# Fitting a helical minibinder to a helicase-associated domain

A patch of leucines and alanines offers a binder greasy surface to bury, but few polar groups to fix its position. When aspartates, glutamines and a histidine surround that patch, the binder must also cover it without stranding their hydrogen-bonding groups. This was the problem posed by a helicase-associated domain-containing protein from Streptomycetaceae, of which the sequence here may be a single domain.

Target: MYADAAAFHAEHHHLDPTDPDHDSPLMTWIARQRHLKGCGELAPARITELDALGMIWSKNAGAWERGHAYARAWAARTGHLAIPVKATLDGYAVGAWMRRQRKAAGLTDHQHHNLDALDPLWQLEPDWNRSYRRLTAYLAEGGSLTGPVNRTGHTSDPHFRPGSWLRKQNRLASTGGHTAQQTALLDALGPWQTTSPSQPH

Starting minibinder: MKLKKIIKIFFKIFRPFLSEFRRYVKELLKKASSSGGGFNPKSFIKKVVRYFKSNFRIYKYAFKLMAKRIKKQ

Folding the sequences together gives this model.
Amino acid sequence: MYADAAAFHAEHHHLDPTDPDHDSPLMTWIARQRHLKGCGELAPARITELDALGMIWSKNAGAWERGHAYARAWAARTGHLAIPVKATLDGYAVGAWMRRQRKAAGLTDHQHHNLDALDPLWQLEPDWNRSYRRLTAYLAEGGSLTGPVNRTGHTSDPHFRPGSWLRKQNRLASTGGHTAQQTALLDALGPWQTTSPSQPH
Amino acid sequence: MKLKKIIKIFFKIFRPFLSEFRRYVKELLKKASSSGGGFNPKSFIKKVVRYFKSNFRIYKYAFKLMAKRIKKQ
Repeated sequence: MYADAAAFHAEHHHLDPTDPDHDSPLMTWIARQRHLKGCGELAPARITELDALGMIWSKNAGAWERGHAYARAWAARTGHLAIPVKATLDGYAVGAWMRRQRKAAGLTDHQHHNLDALDPLWQLEPDWNRSYRRLTAYLAEGGSLTGPVNRTGHTSDPHFRPGSWLRKQNRLASTGGHTAQQTALLDALGPWQTTSPSQPH
Repeated sequence: MKLKKIIKIFFKIFRPFLSEFRRYVKELLKKASSSGGGFNPKSFIKKVVRYFKSNFRIYKYAFKLMAKRIKKQ
């Protein structure tokens, strides 16, 4: 049954079969795993394996858990949750779902923790977040904040223009256009500003 | 000395966070005052803790990245 659970997850990116067939062996097996965990009789290694397949331990799985399963699948593929707003995964509007999470006023501590676990930067505006990550990858591959800044990116990301993006960030900084979080993240990379930071009051 | 540099950077990164946090707490108190309803300390504390946790994580990430860069120097 674990193999059937893995196959379901590979196709649907969650482990909450909603088939109305009450005789489904997979649904019965999943219910047994929930029961065993509730009794404290499910091995920690099995809990970890089922969590990796998107197991939903509560029978009252909400729409949030479904969206989180797709977000997890996206993060597994790309390494982040900077999902373009219009992006879909297997027909699910995961980009719009992530936009709603970034705008949400009242995520629970559990929901917030689960998103942080996928991407600690998920709250950032997604276009900025993706470009920041491309810059960090460029630096990790031997790029420089001050060197040939107008070069195309390295072989792994040949279309990224680190010099162009950094010039845009310097213009933004001169007009006070960054959030405090964006400023902290850029400063973390090293000296990146070409002009005095005292210009903005 | 690397320790002094790391401490200096810690305060550089976290000072803006503390300013944003203080502003949020002030605005939350202002809203509670203007609503005219009874002040709910449990709800207030929950909102403050949630704001702290949700916003602190990006600054923590930035600090870890900067500290890692300094260790490589």

All structures and outcomes described here came from computation, and none was measured in the laboratory.

The 73-residue binder made most of its contacts through helix 2, whose Ile58, Tyr61 and Ala62 gathered around the target's Leu185. Helix 1 lay beside the target's Ala180, Ala184 and Asp187. Each step applied one or two substitutions to the running best, initially the starting design, and was compared with it.

## Along the target's Ala180 to Gly190 stretch

Step 1, N55Y, replaced a helix 2 asparagine that hydrogen-bonded to the target's Gln181. The modelled interface deteriorated, and the substitution was dropped. Tyr55 only grazed Ala180 and Gln181, while the binder's Tyr59 lost its packing on both and its hydrogen bond to the Gln181 backbone. The bulky ring probably disturbed its neighbour, a cost that new contacts elsewhere did not repay.

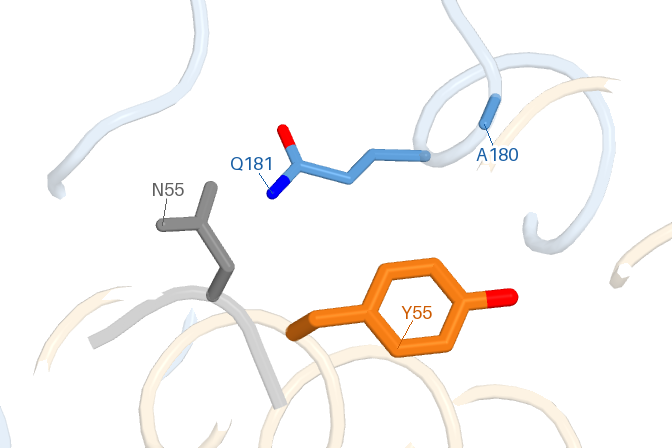
N55Y beside the target's Ala180 and Gln181, with the old side chain in gray, the new one in orange and target residues in blue. Throughout, dashed lines are the polar contacts of just the one model drawn; some don't hold up in repeat predictions, and the text doesn't count them.

In step 2, L65H changed a leucine farther along helix 2 that rested on the target's Ala188. The variant was predicted to bind worse and was set aside. His65 lay against the target's Thr136 and Leu189 instead, and the binder's Met66 and Arg69 lost contact with Asp187 and Gly190, respectively. A polar ring may be a poor match for alanine's methyl group, which offers no hydrogen bond.

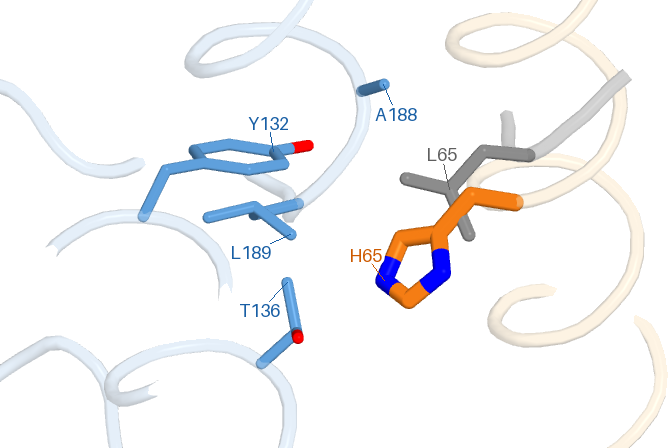
L65H with the target's Tyr132, Thr136, Ala188 and Leu189.

Step 3 made E20I in helix 1, where the glutamate leaned on the target's Ala180. This design underperformed in silico and was discarded. Ile20 still touched Ala180 and no contact disappeared, so the contacts did not explain the result.

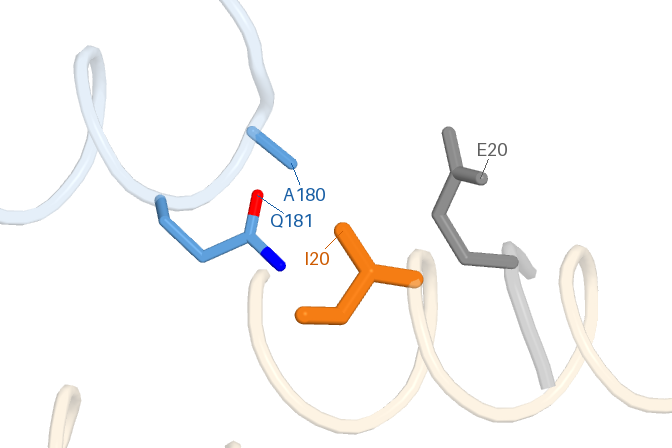
E20I near the target's Ala180 and Gln181.

With N55A, step 4 returned to the asparagine bonded to the target's Gln181. Predicted binding was about the same, so the starting design remained the running best. Ala55 hardly reached Gln181, and the binder's Tyr59 again lost its bond to the target backbone, while Ser54 gained one to the target's Gln123. Both hydrogen bonds to Gln181 thus seemed dispensable, which pointed to bulk or lost packing as the trouble in step 1.

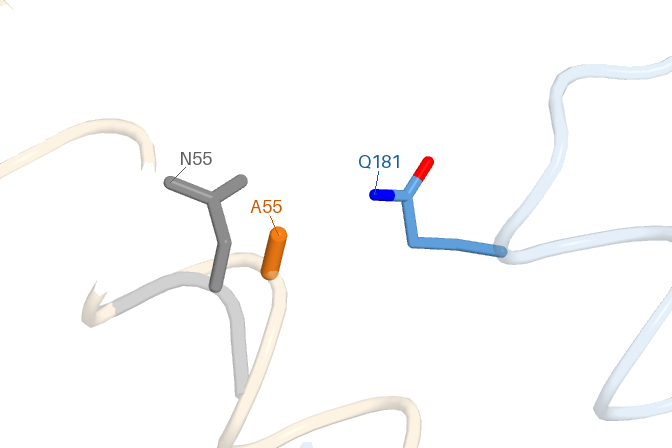
N55A next to the target's Gln181.

Step 5 combined L65Y+R69V. The binder's Leu65 had covered the target's Ala188, while Arg69 had hydrogen-bonded to that residue's backbone and lain across Leu189 and Gly190. The modelled interaction became far weaker, and neither substitution was kept. The binder could no longer be placed with confidence, leaving no reliable contacts to read. Tyrosine may have been too large, and valine lacks arginine's reach and side-chain donors, but their effects could not be separated.

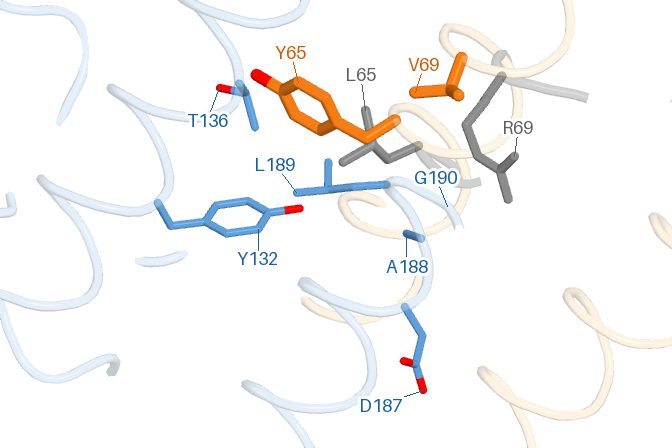
L65Y+R69V with the target's Tyr132, Thr136 and Asp187 through Gly190.

## The polar rim and the middle of helix 2

Step 6, S54Q, lengthened a helix 2 serine that sat against the target's His112. The modelled interface improved, and this design became the running best. Gln54 kept the His112 contact and added a hydrogen bond to the target's Asp109. The binder's Arg50 also formed a salt bridge with Asp109, while Asn55 let go of Gln181. A residue larger than serine may have fitted this rim more closely, although the new bonds were not necessarily the cause. The same salt bridge had appeared in step 2 without a net benefit.

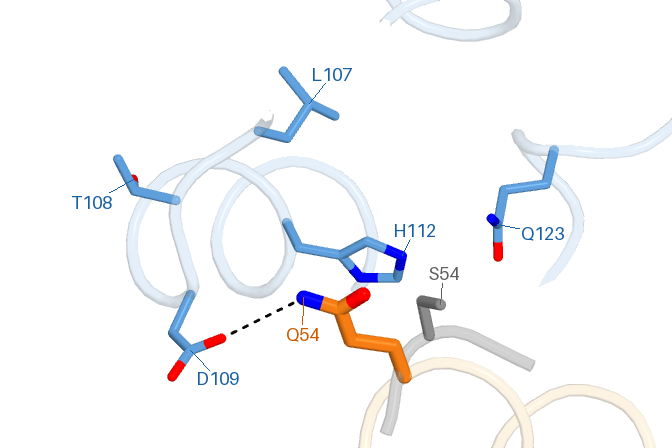
S54Q among the target's Leu107, Thr108, Asp109, His112 and Gln123.

In step 7, E20D+A62V altered both helices. The binder's Glu20 by now only brushed the target's Ala180, whereas Ala62 nestled against Ala184 and Leu185. The pair was predicted to bind far worse and was rejected. Asp20 and Val62 had the same partners as their predecessors, but three other binder contacts vanished: Lys12 with Asp187, Gln54 with Asp109, and Tyr59 with Ala180. Valine's extra methyl groups may have wedged the helices apart, though a contribution from Asp20 could not be excluded.

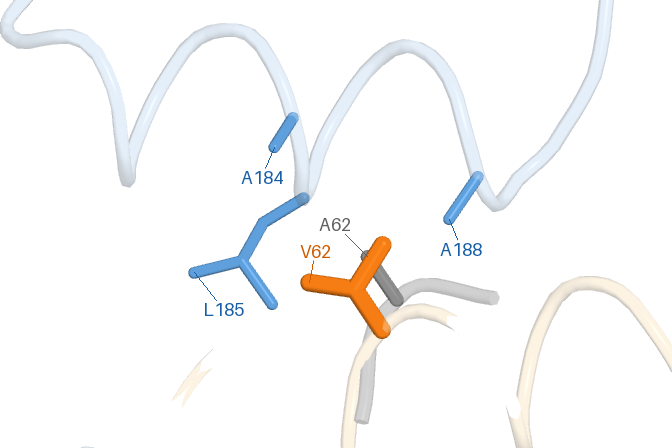
A62V facing the target's Ala184, Leu185 and Ala188.

Step 8 was R57Y, at a helix 2 arginine that formed a salt bridge with the target's Asp116 and lay against both it and Pro120. Performance in silico was essentially unchanged, and Arg57 stayed. Tyr57 touched the same two residues without the charge pairing. Exposed salt bridges often contribute little because water solvates both charges well, which may have applied here.

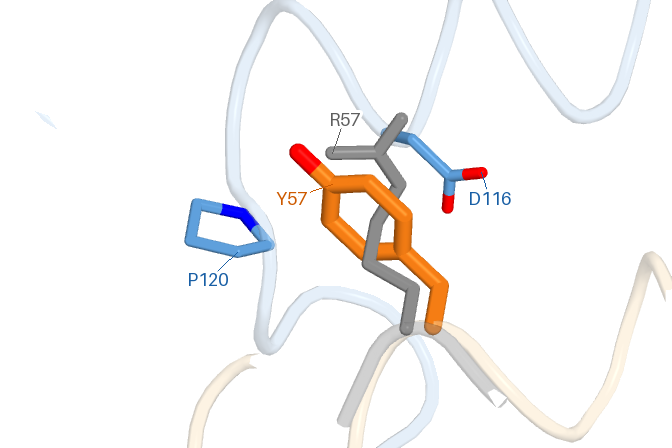
R57Y alongside the target's Asp116 and Pro120.

Q54T, in step 9, shortened the glutamine that bonded to the target's Asp109 and touched His112. The modelled interaction held about level, and Gln54 was retained. Thr54 preserved only the His112 contact, so the hydrogen bond was unlikely to be the whole explanation for step 6. Glutamine and threonine both carry more carbon than serine, and a snugger fit against His112 would account for both results.

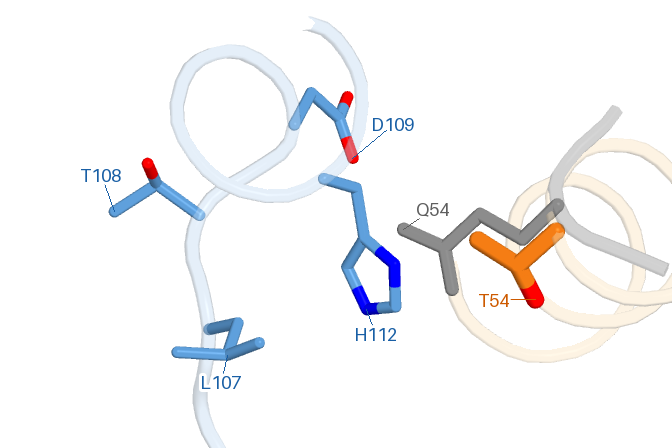
Q54T with the target's Leu107, Thr108, Asp109 and His112.

Step 10, Y61F, removed the hydroxyl from a helix 2 ring lying on the target's Pro120, Leu121 and Leu185. The predicted stability of the complex hardly moved, and the running best kept its tyrosine. Phe61 met the same three nonpolar residues, suggesting that the ring supplied the useful contact.

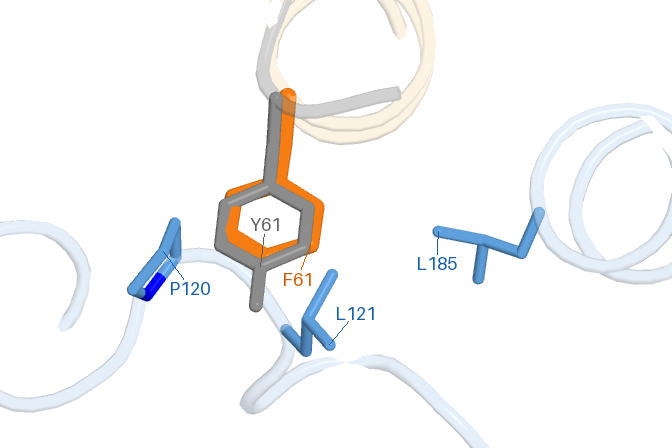
Y61F against the target's Pro120, Leu121 and Leu185.

## The flanks of helix 2 and the leucine cluster

Step 11 paired R57N+L65V, replacing the arginine that bridged to the target's Asp116 and the leucine over Ala188. Together they were predicted to stabilize the complex, and both joined Gln54 in the new running best. Asn57 hydrogen-bonded to Asp116, and Val65 stayed on Ala188. Toward the binder's C-terminus, Arg69 reached the target's Leu139 and Lys72 bonded to the Ala140 backbone. The binder's Tyr59 traded its backbone hydrogen bond for one to the Gln181 side chain and left Ala180, while Ala62 left Ala184.

Two shorter side chains may have let helix 2 settle with its far end closer to the target. That would fit the poorer showing of designs with rings at position 65, but neither substitution was tested alone, so the credit belonged to the pair.

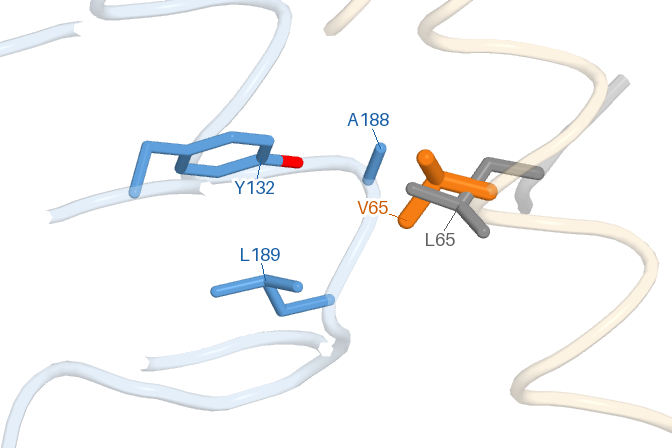
L65V with the target's Tyr132, Ala188 and Leu189.

In step 12, I58V trimmed a central isoleucine that contacted the target's Leu121, Leu124, Gln181 and Leu185. The variant was predicted to bind about as well, and Ile58 remained. Val58 lost Leu124 but held the other three. The binder's Gln54 gained a backbone hydrogen bond with the target's Gln123, and Tyr59 regained Ala180 while losing its bond to Gln181. Small adjustments apparently absorbed the loss of one carbon.

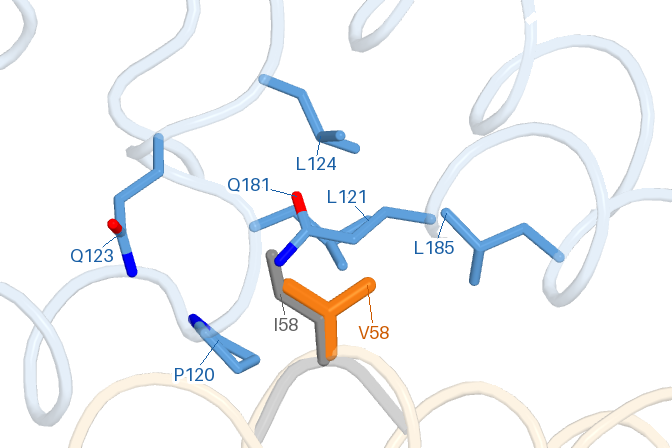
I58V amid the target's Pro120, Leu121, Gln123, Leu124, Gln181 and Leu185.

Step 13 brought together I58V+Y61F, at two residues that shared the target's Leu121 and Leu185. The modelled interface was again comparable, leaving the running best as it was. Phe61 kept all of tyrosine's partners, while Val58 fell short of Leu124 and the binder's Tyr59 lost its bond to Gln181. Covering the two shared leucines with nonpolar groups seemed to be enough.

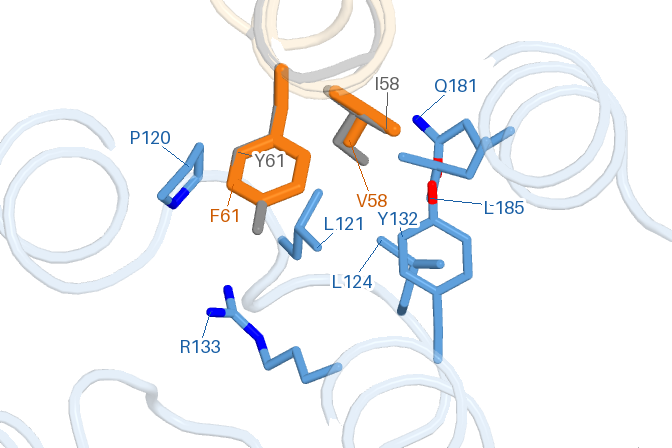
I58V+Y61F with target residues including Pro120, Leu121, Leu124, Gln181 and Leu185.

Step 14, I13F+I58V, joined the same change over the leucine cluster to one in helix 1, where Ile13 now rested on the target's Ala188. The modelled interaction got weaker, and the pair was not carried forward. Phe13 still touched Ala188 and Val58 behaved as before, but the binder's Lys12 lost its packing and salt bridge with the target's Asp187. Since I58V alone had been neutral, phenylalanine was the likely cause, perhaps because its ring displaced helix 1.

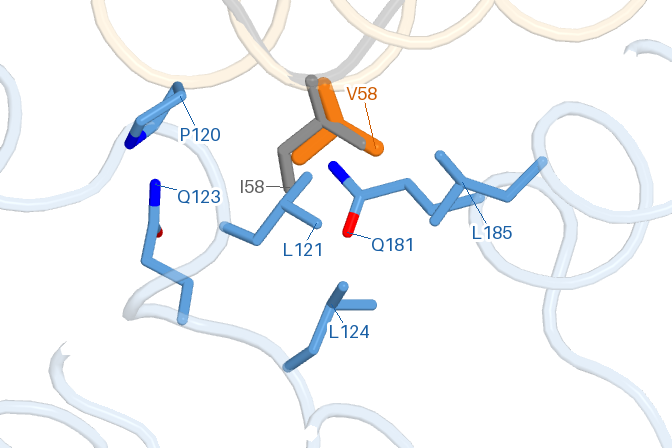
I58V with the target's Pro120, Leu121, Gln123, Leu124, Gln181 and Leu185.

Step 15 introduced R50N+I58P. The binder's Arg50 had been salt-bridged to the target's Asp109, and Ile58 had occupied the leucine cluster. This design underperformed by a wide margin in silico and was discarded. The binder adopted a different pose, in which neither new residue kept a consistent contact with the target. Proline lacks the backbone NH that a helix needs and may have distorted helix 2, but the loss of the arginine could also have mattered.

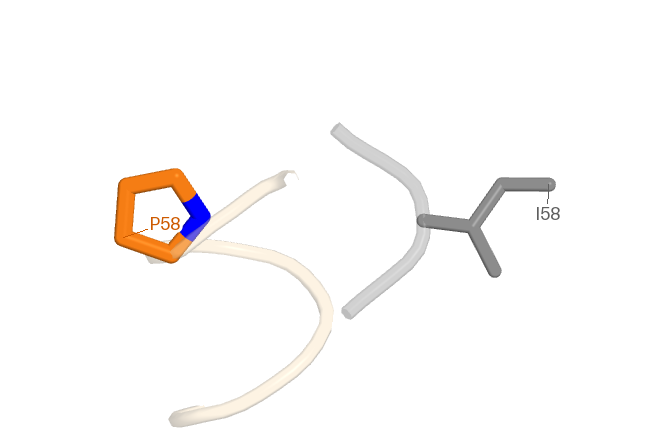
I58P, with the earlier binder superimposed on this variant's pose and no target residue near enough to be drawn.

## What the target asks of a binder

The best design overall came from step 11 and carried S54Q+R57N+L65V. It had a confidently modelled interface and was predicted to bind far better than the starting design.

Final minibinder: MKLKKIIKIFFKIFRPFLSEFRRYVKELLKKASSSGGGFNPKSFIKKVVRYFKQNFNIYKYAFKVMAKRIKKQ

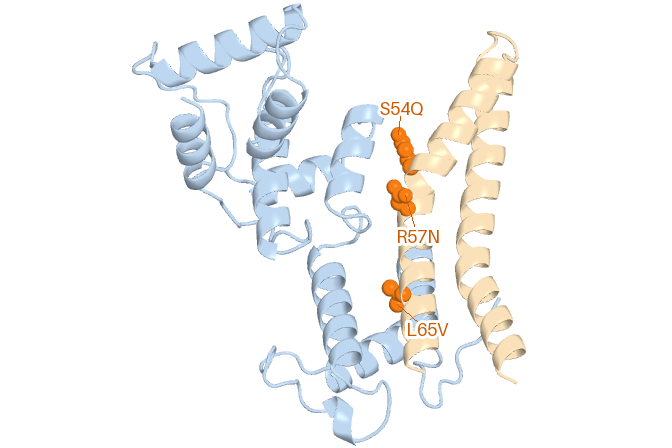
The final complex, with the target in pale blue, the binder in pale orange and the side chains that differ from the start as orange spheres.

The predictions favored a nonpolar core on helix 2, with isoleucine or valine at binder position 58 and tyrosine or phenylalanine at 61 covering the target's Leu121 and Leu185. Beside these, the best design kept a small Ala62 against Leu185, Tyr59 on Gln181 and Ala184, and the aliphatic Ile13, Val65 and Met66 around Ala188.

At the rim, the predictions favored glutamine or threonine at binder position 54 against the target's His112. They also favored asparagine at 57, facing Asp116, in combination with valine at 65. The binder's Lys12 and Arg50 paired with Asp187 and Asp109, and Arg69 and Lys72 bonded to the target backbone, although none of these four was tested alone.

The predictions argued against tyrosine at binder position 55, histidine at 65, isoleucine at 20 and probably phenylalanine at 13. Valine at 62, tyrosine at 65 and proline at 58 were also suspect, though each appeared only in a pair. Overall, the modelled site forgave the loss of several individual polar bonds more readily than added bulk against its alanine-rich helix.